The target was endoribonuclease L-PSP from Pseudomonadota.

Target sequence: MTIDRHPDGLIGKCSAAVHGGLAYIVANAPEPGEGILDQTSGCLAELDRLLRSVGSDRTRVLQVTVYLSDIADKPRMDSIWMPWIGAEENWPQRACVGADLDPGYLIEIVATAVVGSD

Starting nanobody, numbered sequentially along the chain: QVQLQESGGGLVQAGGSLRLSCAASGTISTNYYDGWYRQAPGKQREWVAGILDDGRTTYADFVKGRFTISRDNAKNTVFLQMNSLKPEDTAVYYCNREDTGVNDDNPPWGKGTQVTVSS

Computed backbone of the complex, before any changes:
Amino acid sequence: MTIDRHPDGLIGKCSAAVHGGLAYIVANAPEPGEGILDQTSGCLAELDRLLRSVGSDRTRVLQVTVYLSDIADKPRMDSIWMPWIGAEENWPQRACVGADLDPGYLIEIVATAVVGSD
Amino acid sequence: QVQLQESGGGLVQAGGSLRLSCAASGTISTNYYDGWYRQAPGKQREWVAGILDDGRTTYADFVKGRFTISRDNAKNTVFLQMNSLKPEDTAVYYCNREDTGVNDDNPPWGKGTQVTVSS
């Protein structure tokens, strides 16, 4: 099987790669400098866009790693995440960890999702 | 480690109201997000409503203004006021807390509290 790469205008990387019915996706907050609630909302909207671009959606996410610049933001991130992810049948495996991010960015999401037909 | 215990369920007629309680004990954090969840027979658990430590609330779409989540900080207790109950609200209701501390694994689910809405 070939690897389908979605460049999305990036240099030296792509926003999504698809192989074997799985998509590997990185979603960033679209704007630096906003607070964690706004950046999480924006990051999840970007994740939605990327999922749709590969023929997936939020109900088909398998694994997520959430990187926070400050782990103390986790409850506020979750206040946006929970309405977004909804029912337990759609809850992915998830890790949430603290990490240095580019200045002004508070969140980054790495996700693996199922693509293709049900 | 925080421990959460649900209470307040029961049998109620359609259109009625119930108030659920979630008493928290153990280590108390200043950064947390408490949630109510429910599981109907034969279905997976679903998120119902949440409240941040600063009082900000969020609700699932199916609530449609019928439920209100609140918190009494003095009693370290989270409530779910359920009005205009429908038979489809019949479920075991659970509470849980997400915080920054211990790990990204869920705390163990409690036994929950049964809500039964008769037509």
């Amino acid at each position: 099987m070939t690897i389908d790469r979605h460049p999305d205008g990036l240099i030296g990387k792509c926003s999504a790669a698809v192989h074997g019915g799985l998509a590997y996706i990185v979603a960033n907050a679209p704007e630096p400098g906003e607070g964690i609630l706004d950046q999480t909302s924006g990051c999840l909207a970007e994740l939605d866009r990327l999922l749709r671009s590969v023929g997936s959606d939020r109900t088909r996410v398998l694994q997520v790693t959430v990187y926070l610049s400050d782990i103390a933001d986790k409850p506020r991130m979750d206040s946006i995440w929970m309405p977004w992810i909804g029912a337990e049948e759609n809850w992915p495996q998830r890790a949430c960890v603290g990490a240095d991010l580019d200045p002004g960015y508070l969140i980054e999401i790495v996700a693996t999702a199922v693509v293709g037909s049900d | 480690q925080v421990q959460l215990q649900e209470s307040g369920g029961g049998l109620v007629q359609a259109g009625g109201s119930l108030r659920l309680s979630c008493a928290a004990s153990g280590t108390i954090s200043t950064n947390y997000y408490d949630g109510w969840y429910r599981q109907a027979p034969g279905k997976q658990r679903e998120w119902v409503a949440g409240i941040l430590d600063d009082g900000r609330t969020t609700y699932a779409d199916f609530v449609k203004g019928r439920f209100t989540i609140s918190r009494d900080n003095a009693k370290n207790t989270v409530f779910l006021q359920m009005n205009s109950l429908k038979p489809e609200d019949t479920a075991v209701y659970y509470c849980n807390r997400e915080d920054t501390g211990v790990n990204d694994d869920n705390p163990p689910w409690g036994k929950g509290t049964q809500v039964t809405v008769s037509s």

All structures and outcomes here were predicted by computer, and none was tested experimentally.

The first trial made the mutation Y33K in the binder's CDR1 loop. Were it adopted, the target was predicted to be held far more weakly. The tyrosine had rested against P75, D78, S79 and M82 on a target helix, whereas lysine left no reliable binding pose. A flexible, charged chain was probably a poor substitute for a broad ring. The starting design remained the incumbent, the best so far.

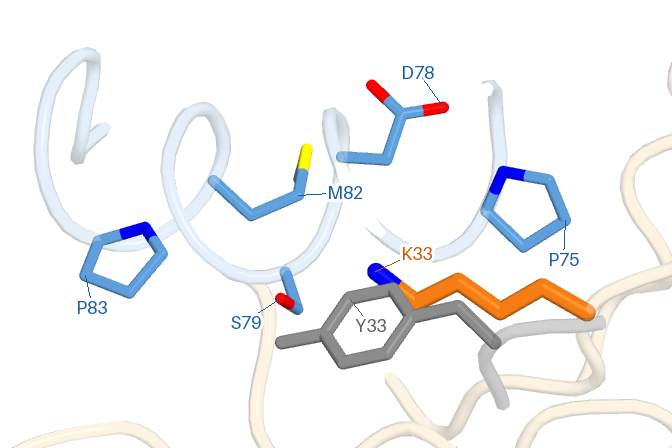
Y33K is shown with the old side chain gray, the new one orange, and target P75, D78, S79, M82 and P83 blue. Dashes in these pictures mark polar contacts in a single prediction; the text counts only contacts that most of the models share.

With Y33D in place instead, the binder was expected to bind far worse and could not be placed with confidence. Aspartate was probably too short to cover the helix, and risked repelling target D78.

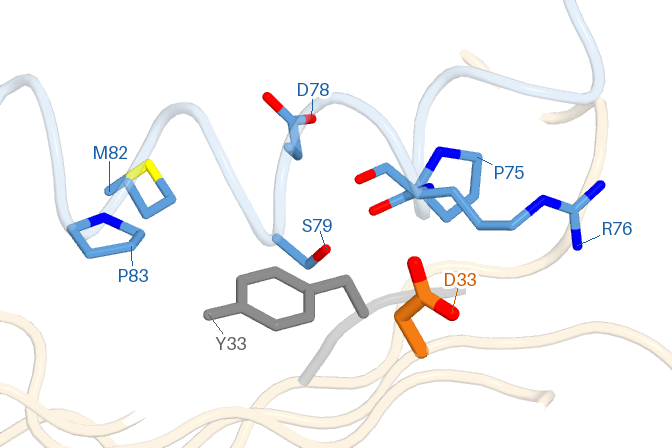
Y33D is shown beside target P75, D78, S79 and M82.

Following Y33S together with T100I in CDR3, the complex showed greatly impaired predicted binding. Binder T100 had lain against target A72 and P75, but no trustworthy arrangement emerged for the double mutant. Losing the ring at 33 was a plausible cause, though isoleucine's share could not be separated.

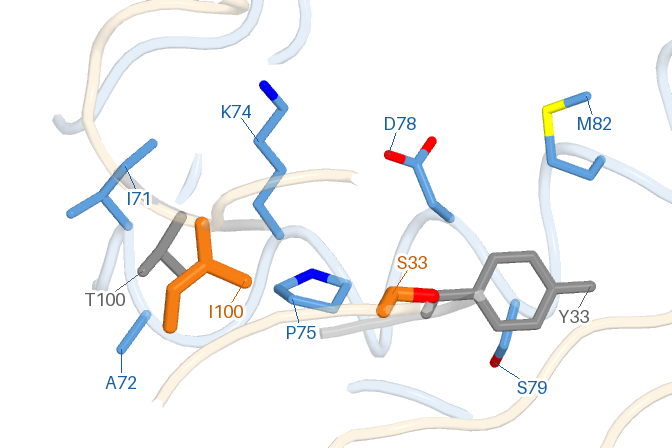
Y33S and T100I are shown with target A72, P75, D78, S79 and M82.

Were L52F adopted in CDR2, the modelled hold on the target would be far weaker. Leucine had fitted against target P75, R76 and S79, while phenylalanine left the binder's placement uncertain. Both are hydrophobic, so the likely difficulty was the ring's size and shape.

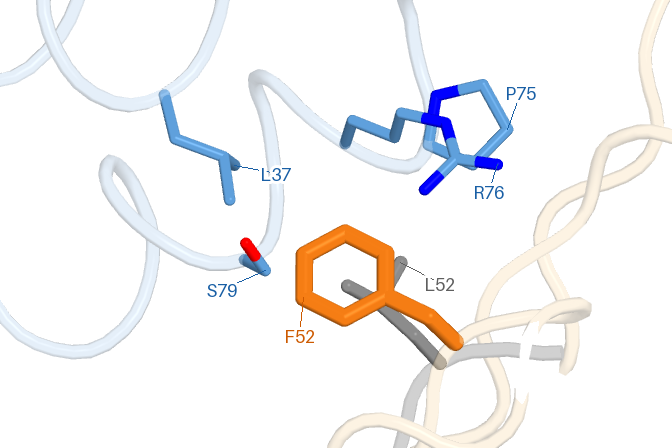
L52F is shown among target L37, P75, R76 and S79.

With Y32H in CDR1, the binder was predicted to bind about the same, and the incumbent stayed. Tyrosine and histidine each only grazed target P75, which suggested that little depended on which ring sat there.

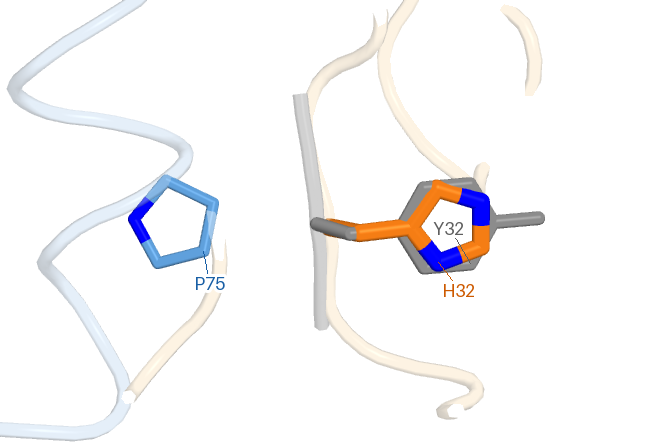
Y32H is shown near target P75.

Following T100D, the complex showed improved computed binding, and this design became the incumbent. Aspartate kept threonine's contacts with target A72 and P75, while binder N31 gained a hydrogen bond to the backbone of target A72. The new charge formed no salt bridge, so the benefit may have been indirect, arising from how the neighbouring loop settled.

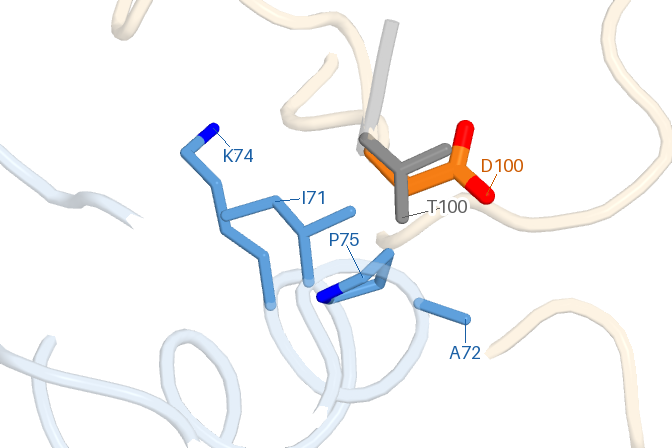
T100D is shown with target I71, A72, K74 and P75.

Were Y33R added to this incumbent, the target was expected to be held far more weakly. No dependable pose replaced the tyrosine's fit along the helix. Arginine could in principle pair with target D78, but as with lysine, a complementary charge apparently could not make up for the ring.

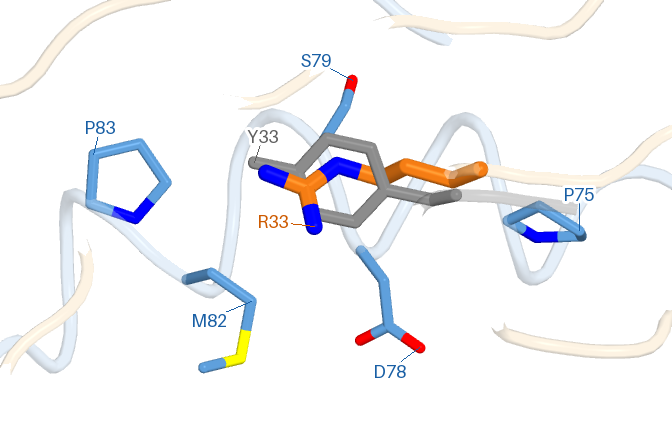
Y33R is shown beside target P75, D78, S79 and M82.

With L52W in place, predicted binding was far worse. Leucine's contacts with target P75, R76 and S79 again gave way to an unresolved pose. This second aromatic substitution strengthened the inference that the site had little spare room.

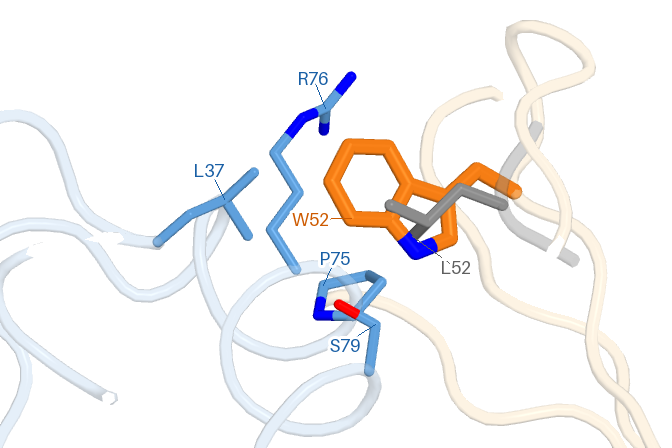
L52W is shown among target L37, P75, R76 and S79.

Following D54N in CDR2, the modelled complex showed essentially unchanged binding, and the mutation was not kept. The neutral amide gave up aspartate's salt bridge and scarcely reached target R76. Meanwhile, binder R56 gained a hydrogen bond to target S79, which may have offset the loss.

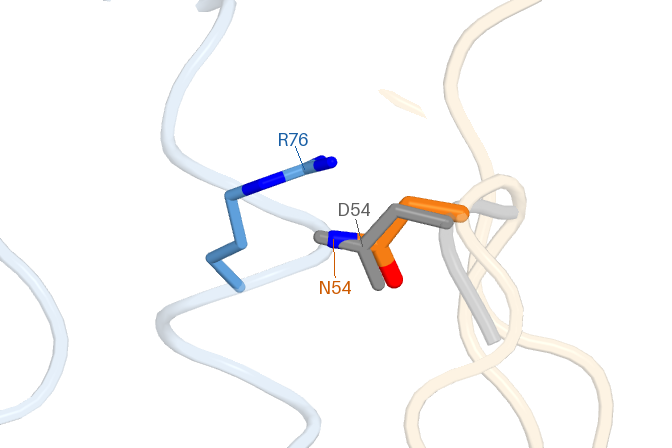
D54N is shown near target R76.

Were Y33W and the CDR2 mutation D53Y adopted together, the predicted grip would be far weaker. Tryptophan still met target P75 and S79 but not D78 or M82, and position 53 exchanged a salt bridge with target R76 for a hydrogen bond. Elsewhere, binder L52 lost its packing against target S79, binder D104 its packing against target C96, and binder D99 its backbone hydrogen bond to target K74. The two bulkier residues seemed to unsettle the wider interface, though neither could be blamed alone.

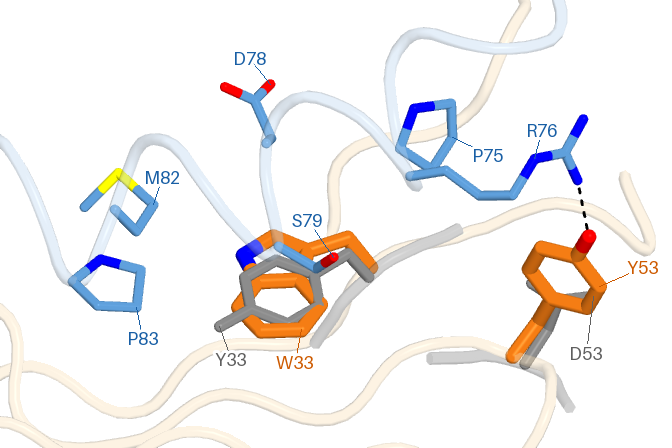
Y33W and D53Y are shown with target P75, R76, D78, S79 and M82.

With Y32V and the CDR2 mutation R56W in place, the binder was predicted to bind better, and both joined T100D in the incumbent. Valine, like tyrosine, only brushed target P75. Arginine had leaned on target L37, whereas tryptophan just skimmed target S79. These sparse contacts did not explain the gain, and neither mutation was tested alone.

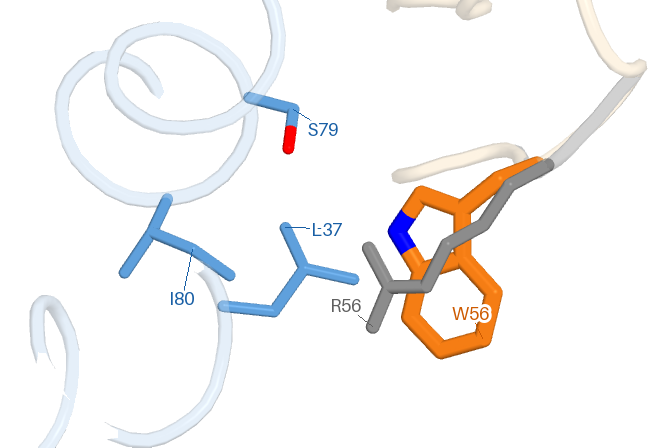
R56W is shown near target L37, S79 and I80.

Were Y33W alone added to the new incumbent, the target was computed to be held more weakly. Tryptophan retained target P75, D78 and S79 but lost M82. Contacts around target K74 also shifted: binder G101 gained a backbone hydrogen bond to it, while binder E98 lost its salt bridge and binder D104 its packing. Even another aromatic ring apparently could not reproduce tyrosine's fit, so Y33 stayed.

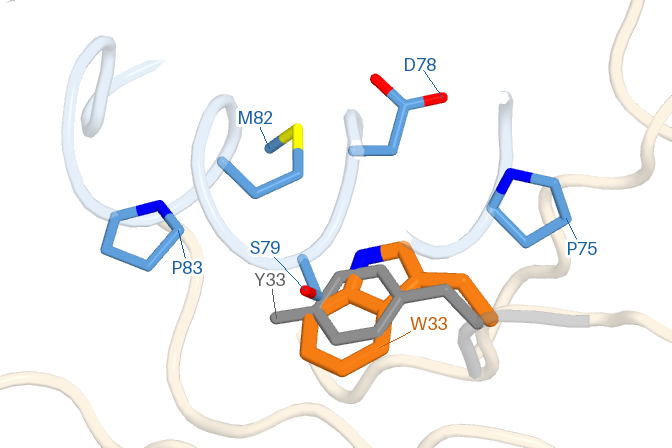
Y33W is shown beside target P75, D78, S79 and M82.

Following L52D together with E98D in CDR3, the complex showed severely impaired predicted binding. Binder D52 kept target P75 and R76 but lost S79. Binder D98 still paired with target K74 and remained near the like charge of target D78, without packing against it. Binder D53 and D54 gained contacts, but D99, D100 and D104 in CDR3 each lost some. Poorer packing by the short, charged side chains was a possible cause, with the blame undivided between them.

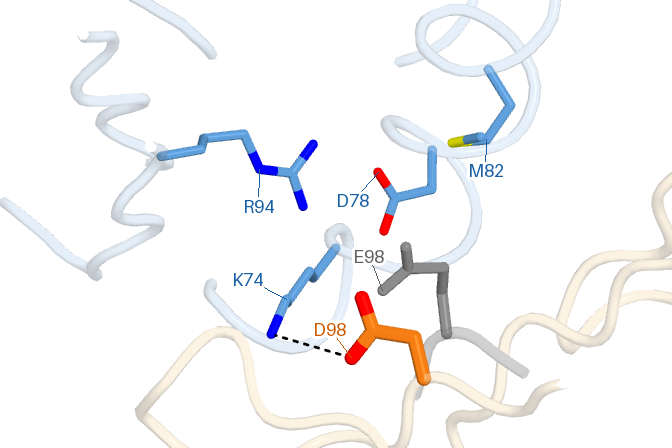
E98D is shown with target K74, D78, M82 and R94.

With E98M in place, the binder was expected to bind better, and the mutation entered the incumbent. Glutamate had formed a salt bridge with target K74 while pressing against the negatively charged target D78. Methionine gave up that bridge, kept the packing against D78 and reached target M82. Relief from repulsion and a new hydrophobic contact probably outweighed the lost ion pair.

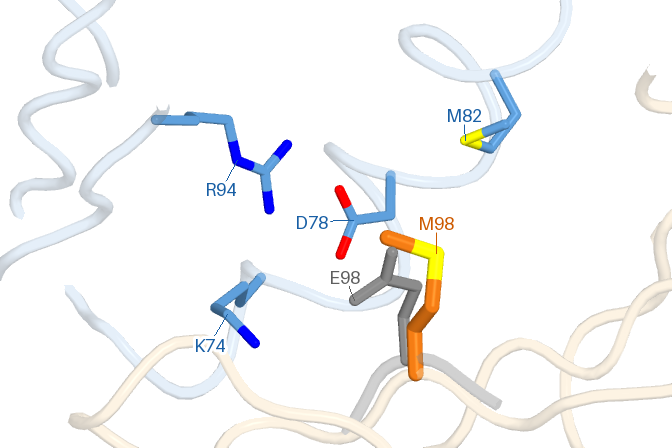
E98M is shown with target K74, D78, M82 and R94.

Following D54E, the complex showed about the same computed binding, and the incumbent stood. The longer acid preserved the salt bridge with target R76, whose flexible side chain could presumably accommodate either length. Binder V102 lost contact with target I71 at no evident net cost.

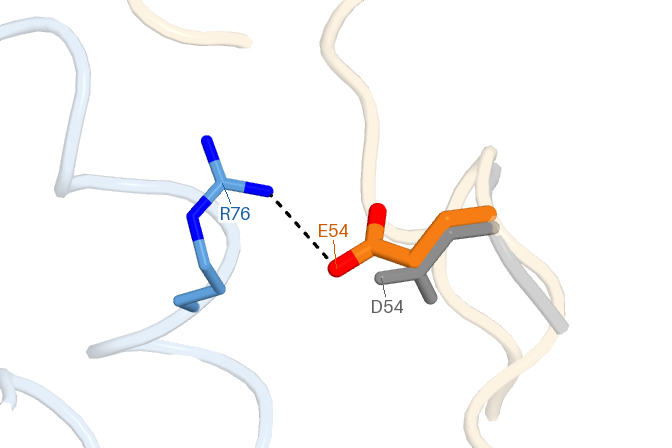
D54E is shown near target R76.

Were D104E adopted in CDR3, the target was predicted to be held about equally tightly, so aspartate stayed. Both acids formed salt bridges with target K74 and R94 and a hydrogen bond to the backbone of target C96. Glutamate added packing against target R94 and A95 and avoided the close approach to target D78. The contacts did not explain why this brought no gain.

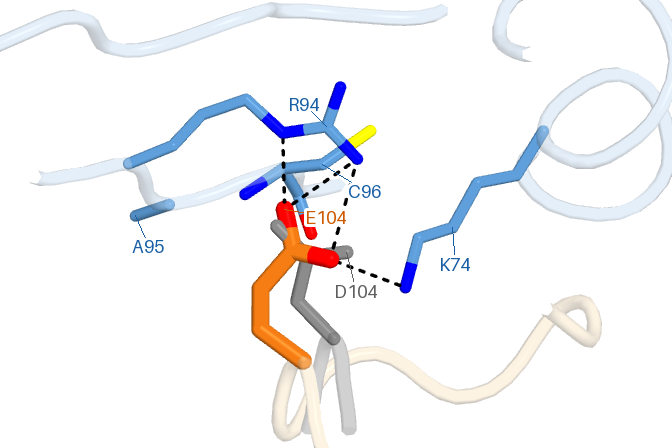
D104E is shown with target K74, R94, A95 and C96.

The best design overall carried Y32V, R56W, E98M and T100D. It had a confidently modelled interface and was predicted to bind far better than the starting nanobody.

Final sequence: QVQLQESGGGLVQAGGSLRLSCAASGTISTNVYDGWYRQAPGKQREWVAGILDDGWTTYADFVKGRFTISRDNAKNTVFLQMNSLKPEDTAVYYCNRMDDGVNDDNPPWGKGTQVTVSS

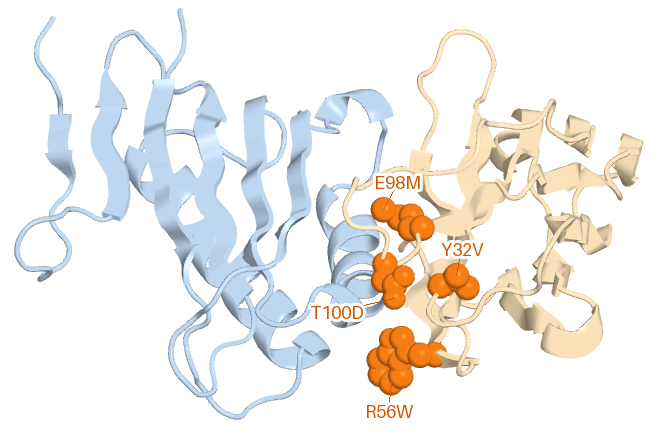
The whole final complex is shown with the target pale blue, the binder pale orange, and side chains that differ from the start as orange spheres.

The predictions favored a binder that closely covered the target's helical surface from K74 to P83. That meant tyrosine at binder position 33, leucine at 52, and an uncharged, hydrophobic methionine at 98 beside target D78 and M82. Around this core, they favored aspartate over threonine at binder position 100, and V32 with W56 as a pair. Either acid served at binder position 104, facing target K74 and R94, while position 54 accepted aspartate, glutamate or asparagine.

The binder's framework also carried part of the interface, although no trial varied it. Its aromatic Y37, W47 and W109 together covered target M82, P83 and W91, and its R45 paired with target E88.

The predictions argued against charged residues or tryptophan at binder position 33, aromatic bulk at 52, and an acid at 98 next to target D78. Serine at 33, aspartate at 52, tyrosine at 53 and isoleucine at 100 appeared only in unfavorable pairs, so their individual effects remained uncertain.